The target was the GON domain of gon-1 (a disintegrin and metalloproteinase with thrombospondin motifs) from Caenorhabditis elegans.

Target sequence: LPSTCQELKSQNVKAKDGNYTILLDGFTIEIYCHRMNSTIPKAYLNVNPRTNFAEVYGKKLIYPHTCPFNGDRNDSCHCSEDGDASAGLTRFNKVRIDLLNRKFHLADYTFAKREYGVHVPYGTAGDCYSMKDCPQGIFSIDLKSAGLKLVDDLNWEDQGHRTSSRIDRFYNNAKVIGHCGGFCGKCSPERYKGLIFEVN

Starting minibinder sequence: MSEEEKERKEAIEISIKVVEELIKFLESKKSITLEEVFEFVEDRISDFILAQSLYFAIVQGFQKSQVTGSKIVNAKELKEEAKKLLEELKAQQ

Predicted complex (target, then binder):
Amino acid sequence: LPSTCQELKSQNVKAKDGNYTILLDGFTIEIYCHRMNSTIPKAYLNVNPRTNFAEVYGKKLIYPHTCPFNGDRNDSCHCSEDGDASAGLTRFNKVRIDLLNRKFHLADYTFAKREYGVHVPYGTAGDCYSMKDCPQGIFSIDLKSAGLKLVDDLNWEDQGHRTSSRIDRFYNNAKVIGHCGGFCGKCSPERYKGLIFEVN
Amino acid sequence: MSEEEKERKEAIEISIKVVEELIKFLESKKSITLEEVFEFVEDRISDFILAQSLYFAIVQGFQKSQVTGSKIVNAKELKEEAKKLLEELKAQQ
């Protein structure tokens, strides 16, 4: 079995965009190969967009009890659906992968849907409405259906003021969720490591 | 009532129901894993963003940074935190 979209193209110059079975570390996985008519096709992992999303929260508080309550946020964050704030919600139907380095391309939105606001990279969450220890932004990484998981030695970094973040790992890192925010604050994968995957 | 207010009201109502069910579920238990709590909530809420938000609200008192789903928490302590959350949710109705 081939191990990349380029190998698939080399074996069949007429190969079209679509799903292919490849060999990864002695196991088979399904990938989507995009732009097979170009010199450098791109690999994507099919994922469930209901459980693969990233949000910088910029809307009204859903759980007032998770922030100091008088029912309103009065922080000075520049959050809006259309403003300079990085508020938004992105759902991923496919996430681009680098099969050689076993990494995700976190900001490839080719097969992503913006529910509101601006695109948010895979594995990122944040807000501008939360008090310390009261983050509202959520991300979800769910690789169960693809037979993959994240490696154990990955960390998230906070950016912003009065940040708060929590990352929970389930099913041997096949599902990882984050809850992040601040006075504007975000969490995102460590810049140099990113998100590294392996066969589950 | 605006569409946003309707969504908020519905989210509060289902969150209350799920938290009440969790409190009852915990009555016969000594301990529970965080993965079991997550599964409990996800099984009962089809909106996965709401489910994750409620999960975090339930568990925020036990760990503020990275955790694994195998982390075991005391059921009595979790029940007391869930009761506090329940009162806060009811106050928002």

All structures and changes in binding described here were predicted by computation, and none was measured.

## Trial 1: Positions 65, 85 and 92

Ser65Trp, Leu85Gln and Gln92Val together greatly reduced predicted binding relative to the starting design, which remained the baseline. The binder's loop residue Ser65 had grazed target Ser165, Arg166 and Ile167, while Leu85 and Gln92 in helix 4 had no consistent target contact. The variant could not be placed reliably on the target. Tryptophan may have crowded the loop, or a polar residue at 85 may have unsettled the fold, but the effects were not separated.

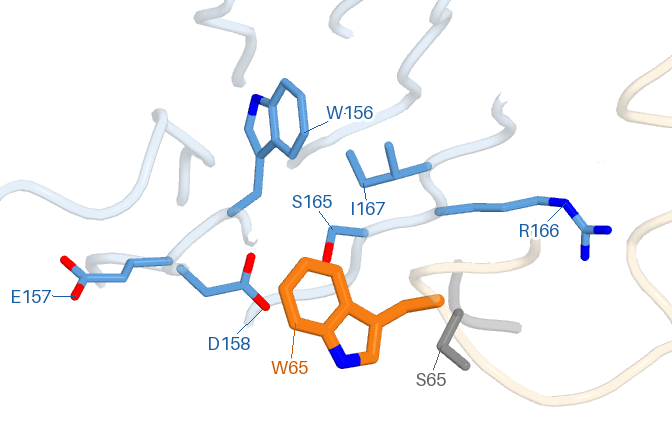
Ser65Trp near target Trp156, Ser165, Arg166 and Ile167, with the old side chain gray, the new one orange and target residues blue. Each close-up shows one of several predicted models, with close polar atoms joined by dashes; the discussion ignores those that don't recur across predictions.

## Trial 2: Position 8

Arg8Gln, in binder helix 1, was predicted to be harmless. Arginine had held no lasting contact, whereas glutamine lay against target Lys60 and hydrogen-bonded to the backbone of Leu61 and Ile62. Elsewhere, binder Gln66 lost its hydrogen bond to target Arg169, perhaps offsetting that gain. The replacement was not kept.

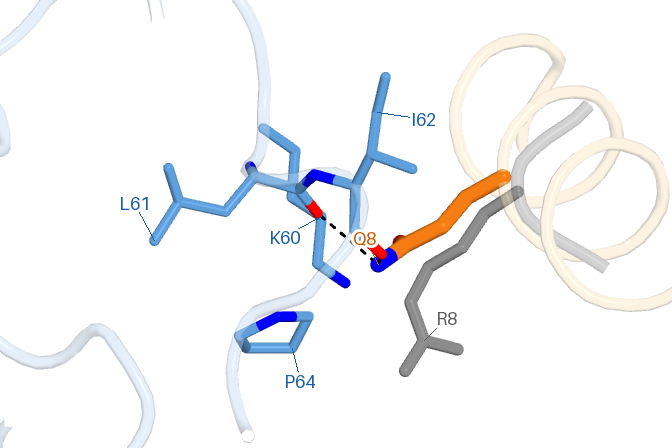
Arg8Gln beside target Lys60, Leu61, Ile62 and Pro64.

## Trial 3: Position 38

With Phe38Leu in binder helix 2, predicted binding was essentially unchanged. Phenylalanine had rested against target Phe170, Lys175 and Ile177. Leucine no longer reached Lys175 but kept the hydrophobic partners, suggesting that a nonpolar side chain sufficed without an aromatic ring. The baseline retained Phe38.

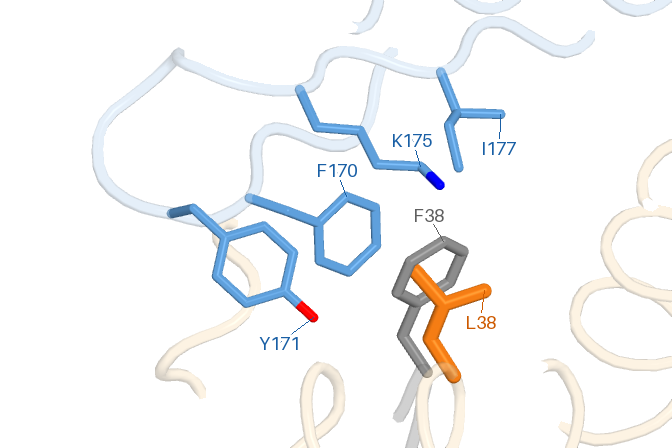
Phe38Leu with target Phe170, Tyr171, Lys175 and Ile177.

## Trial 4: Position 66

Gln66Tyr, in binder strand 2, probably reduced predicted binding and was set aside. Glutamine had packed against target Ile167 and hydrogen-bonded to Arg169; tyrosine leaned on Arg166 instead. The binder shifted, and its Gln52 lost a hydrogen bond to target Ser140. The rigid ring may have fitted poorly where a flexible amide had served.

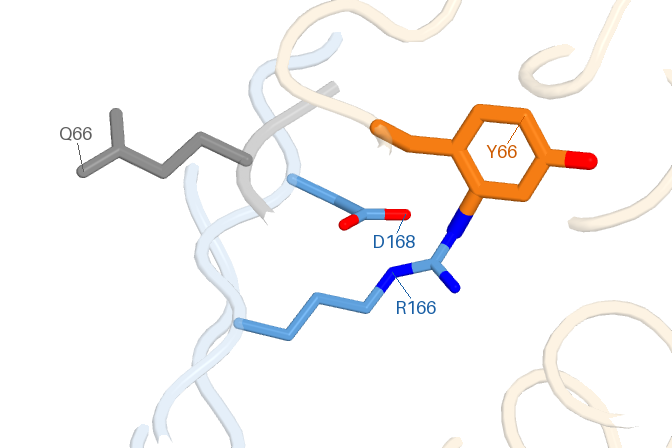
Gln66Tyr near target Arg166 and Asp168, with the old binder overlaid on the new pose.

## Trial 5: Positions 65, 66 and 67

The variant carrying Ser65Lys, Gln66Tyr and Val67Ala was expected to be a much weaker binder and was dropped. In the baseline, binder Val67 paired its backbone with target Ile167 and Arg169 and packed against Asp168, while binder Ser65 and Gln66 touched the same target strand. No dependable arrangement emerged for the variant. Disturbed strand pairing was a plausible cause, though no single replacement could be blamed.

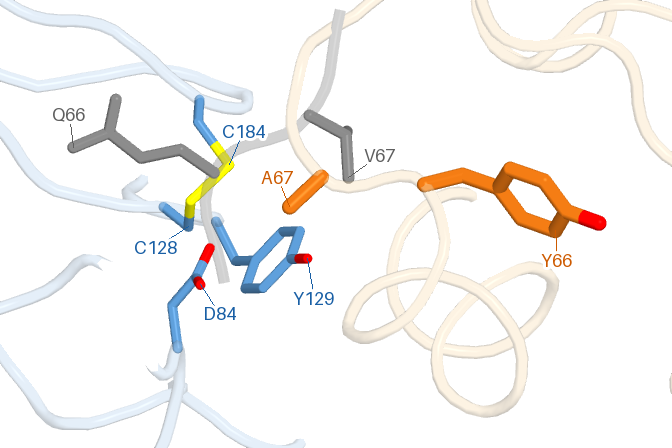
Val67Ala and Gln66Tyr with target Asp84, Cys128, Tyr129 and Cys184, the old binder overlaid on the new pose.

## Trial 6: Position 49

Ile49Trp, in binder helix 3, was predicted to be very harmful. Isoleucine had nestled against target Phe53 and Leu89, and with tryptophan the complex could no longer be modelled with confidence. Both side chains are hydrophobic, so the likely difficulty was the bulk of the indole ring. Ile49 stayed.

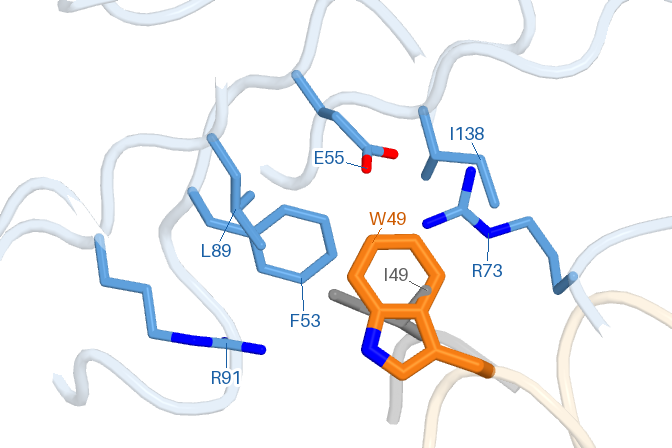
Ile49Trp among target Phe53, Leu89, Arg91 and Ile138.

## Trial 7: Position 67

Predicted binding was reduced by Val67Leu in binder strand 2. Leucine kept valine's backbone pairing with target Arg169, but merely packed against Ile167 and no longer touched Asp168. The neighbouring binder Gln66 also lost its hold on Ile167 and Arg169. Beta-branched valine favors an extended backbone and may have aligned the strand better. The baseline stood.

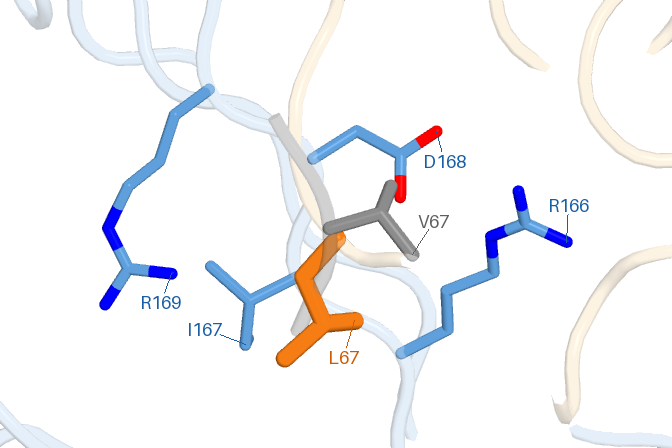
Val67Leu alongside target Arg166, Ile167, Asp168 and Arg169.

## Trial 8: Position 68

Thr68Asp, in binder strand 2, was predicted to be helpful. Both residues only brushed target Arg169, so direct contacts did not explain the gain, although the carboxylate might have attracted the arginine from a distance. Farther away, binder Leu54 and Ala57 came against target Tyr63, and binder Glu4 hydrogen-bonded to the backbone of target Lys60. This variant became the baseline.

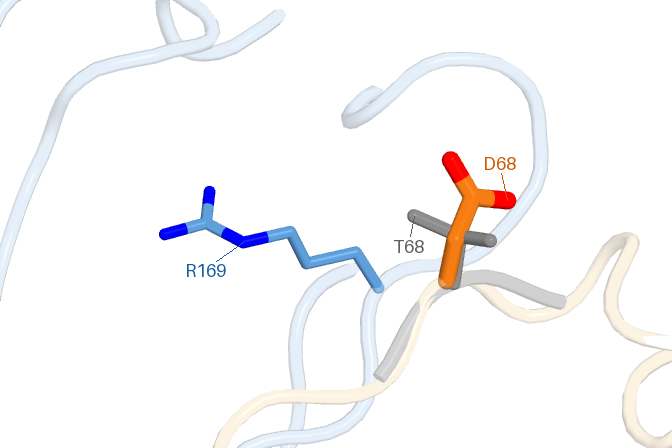
Thr68Asp next to target Arg169.

## Trial 9: Positions 63, 65 and 66

Combining Gln63His, Ser65Val and Gln66Val reduced predicted binding against the new baseline. In the binder loop, His63 traded a backbone hydrogen bond to target Arg166 for packing there and a hydrogen bond to Asp168, while Val65 gained backbone pairing with target Ile167. Val66 still touched Ile167 but lacked glutamine's bond to Arg169, and binder Glu39 parted from target Tyr171. The losses apparently outweighed the gains, and none of these replacements was kept.

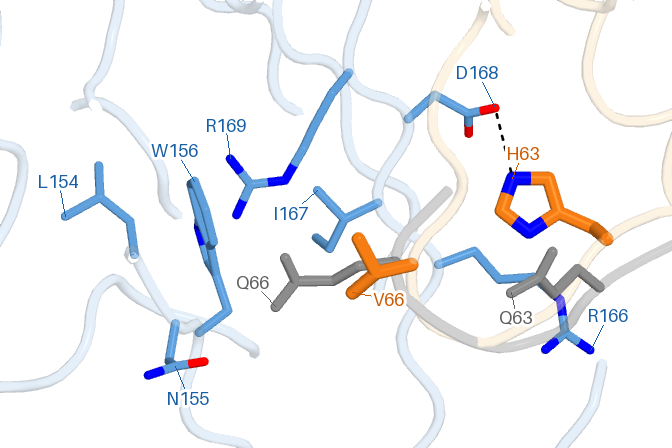
Gln66Val and Gln63His with target Arg166, Ile167, Asp168 and Arg169.

## Trial 10: Position 60

With Gln60Asp, the design was expected to be a far weaker binder. This binder loop residue had rested on target Thr66, and the aspartate variant found no convincing position on the target. Its negative charge may have been repelled by nearby target Asp133. The baseline kept Gln60.

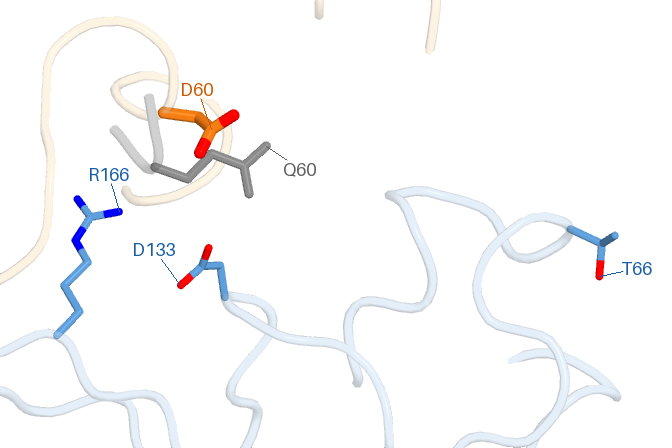
Gln60Asp near target Thr66, Asp133 and Arg166.

## Trial 11: Position 92

Gln92Val alone left predicted binding about the same and was not adopted. In this baseline, the glutamine in binder helix 4 touched target Pro64 and hydrogen-bonded to His65, whereas valine only skimmed His65. Those contacts seemed dispensable, which pointed toward Ser65Trp or Leu85Gln as the problem in trial 1, albeit on a different baseline.

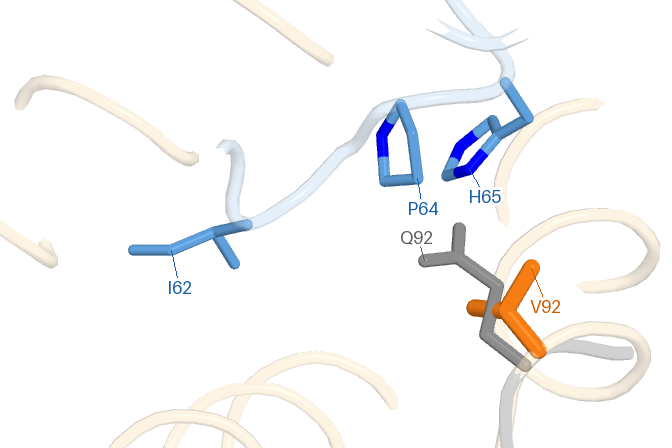
Gln92Val beside target Ile62, Pro64 and His65.

## Trial 12: Position 65

Predicted binding was improved by Ser65Gly in the binder loop. Serine had made only glancing contact with the target strand, but glycine formed backbone-to-backbone hydrogen bonds with its Ser165 and Ile167. Lacking a side chain, glycine may have let the loop bend closer and extend the pairing. Although binder Gln52 lost its bond to target Ser140, Gly65 joined Asp68 in the baseline.

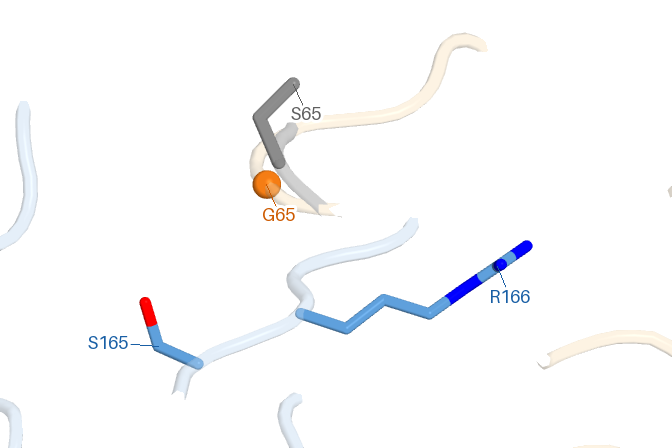
Ser65Gly next to target Ser165 and Arg166.

## Trial 13: Positions 35, 48 and 60

Glu35Gln, Phe48Lys and Gln60Arg together were predicted to be very helpful, and all were carried forward. In binder helix 2, Gln35 packed against target Phe170 and Tyr171 and bonded to the Tyr171 backbone, just as glutamate had. In helix 3, Lys48 stayed against target Arg50 and Thr51 but gave up Phe53. Binder Arg60, like the glutamine in the preceding baseline, hardly touched the target.

These local contacts did not explain so large a gain. Binder helix 1 did pick up contacts with target Lys60, Leu61 and Ile62. Each replacement also made the binder more positive, which might have suited target Asp133 near position 60, but none was tested alone.

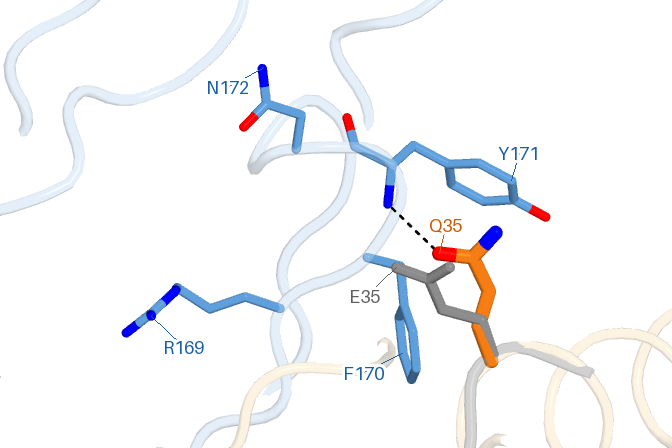
Glu35Gln with target Arg169, Phe170, Tyr171 and Asn172.

## Trial 14: Positions 15, 89 and 92

Ser15Met, Leu89His and Gln92Leu were jointly predicted to be harmless. In binder helix 1, Ser15 had hydrogen-bonded to target Tyr63, whereas methionine lay against Phe69. In helix 4, position 89 moved from target Tyr63 and His65 to Pro68, and position 92 from Pro64 and His65 to Thr66, Cys67 and Pro68. One set of contacts seemed to substitute for another, and the baseline was retained.

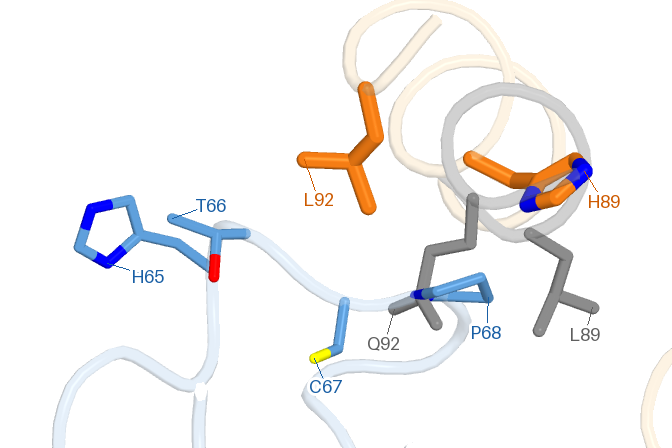
Gln92Leu and Leu89His near target His65, Thr66, Cys67 and Pro68, with the old binder overlaid on the new pose.

## Trial 15: Position 56

Phe56Leu, in binder helix 3, made no clear difference to predicted binding. The ring had covered target Arg166, Ile177, Gly178 and His179, while leucine touched Pro135 and His179. A smaller hydrophobic residue was apparently adequate, despite the ring's broader reach. Phe56 remained in the baseline.

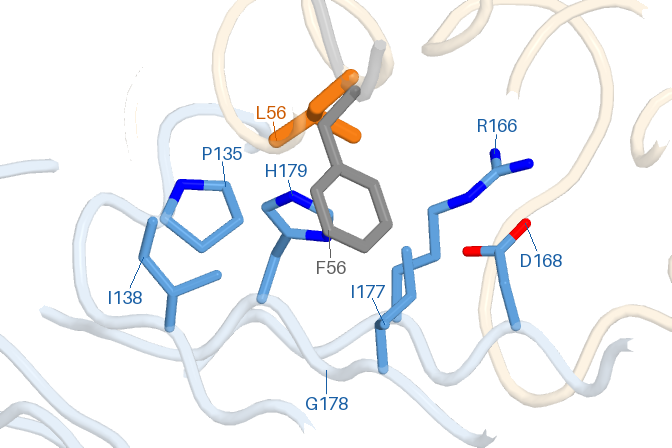
Phe56Leu among target Pro135, Arg166, Ile177, Gly178 and His179.

## Trial 16: Position 68

After the reversal Asp68Thr, predicted binding was about unchanged. Either residue in binder strand 2 again only grazed target Arg169. The advantage of aspartate in trial 8 may therefore have depended on the rest of the sequence, and the contacts did not show why. Asp68 was retained.

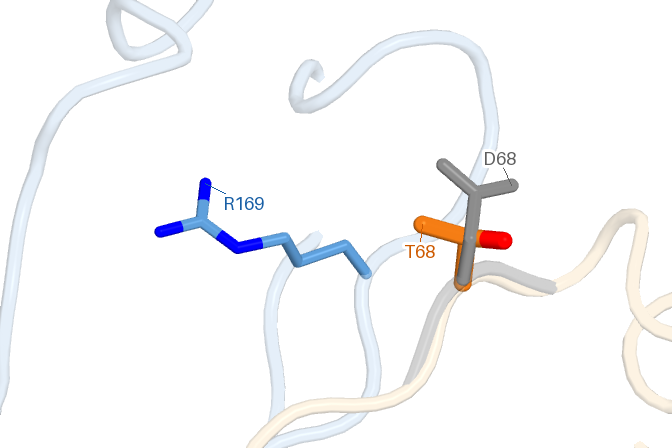
Asp68Thr beside target Arg169.

## Trial 17: Position 55

Tyr55Asn, in binder helix 3, sharply reduced predicted binding and was rejected. Tyrosine had hydrogen-bonded to target Asp168 while packing against Asp168, Phe170 and Ile177. The asparagine variant gave no trustworthy complex, probably because its short polar side chain could neither cover that hydrophobic surface nor reach as far as the hydroxyl.

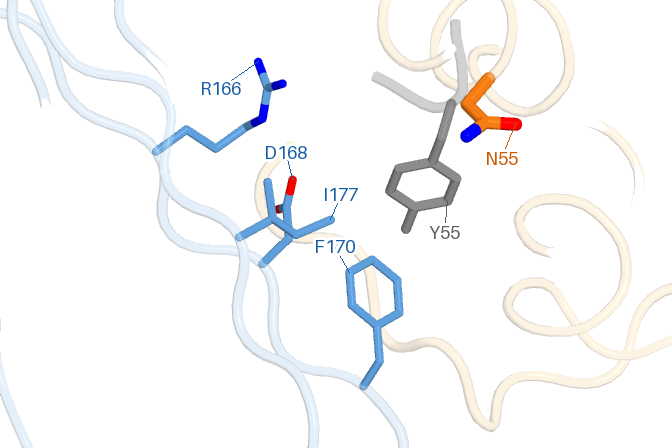
Tyr55Asn with target Arg166, Asp168, Phe170 and Ile177.

## The final design

The best design overall came from trial 13. It carried Glu35Gln, Phe48Lys, Gln60Arg, Ser65Gly and Thr68Asp, and was expected to be a much stronger binder than the start.

Final sequence: MSEEEKERKEAIEISIKVVEELIKFLESKKSITLQEVFEFVEDRISDKILAQSLYFAIVRGFQKGQVDGSKIVNAKELKEEAKKLLEELKAQQ

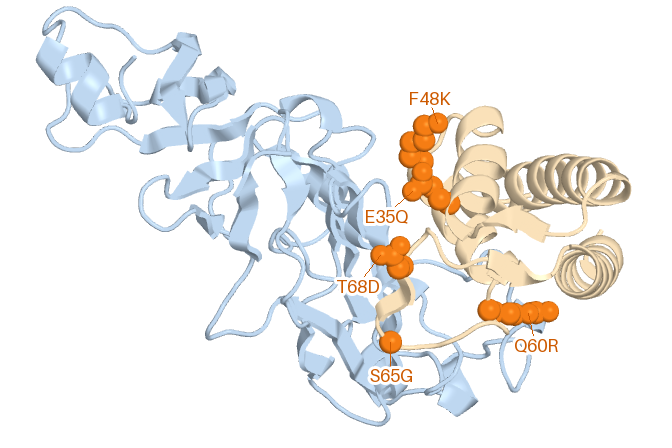
The whole final complex, with the target pale blue, the binder pale orange and side chains that differ from the start as orange spheres.

## What the predictions favored

The predictions favored a binder that paired its backbone with the target strand from Ser165 to Arg169. Among the residues tried, this worked best with glycine at binder position 65, glutamine at 66 to hydrogen-bond to target Arg169, and beta-branched valine at 67.

Binder helices 2 and 3 covered the adjoining surface. Position 55 called for tyrosine's combination of a ring against target Phe170 and Ile177 with a hydrogen bond to Asp168, and position 49 for a moderately sized hydrophobic residue against target Phe53 and Leu89. Binder positions 38 and 56 each accepted phenylalanine or leucine, and the contacts of helices 1 and 4 were also forgiving.

Binder Gln35, Lys48 and Arg60 were strongly favored as a group, while Asp68 helped in only one background. The replacements to avoid were tryptophan at 49, asparagine at 55, aspartate at 60, leucine at 67 and probably tyrosine at 66.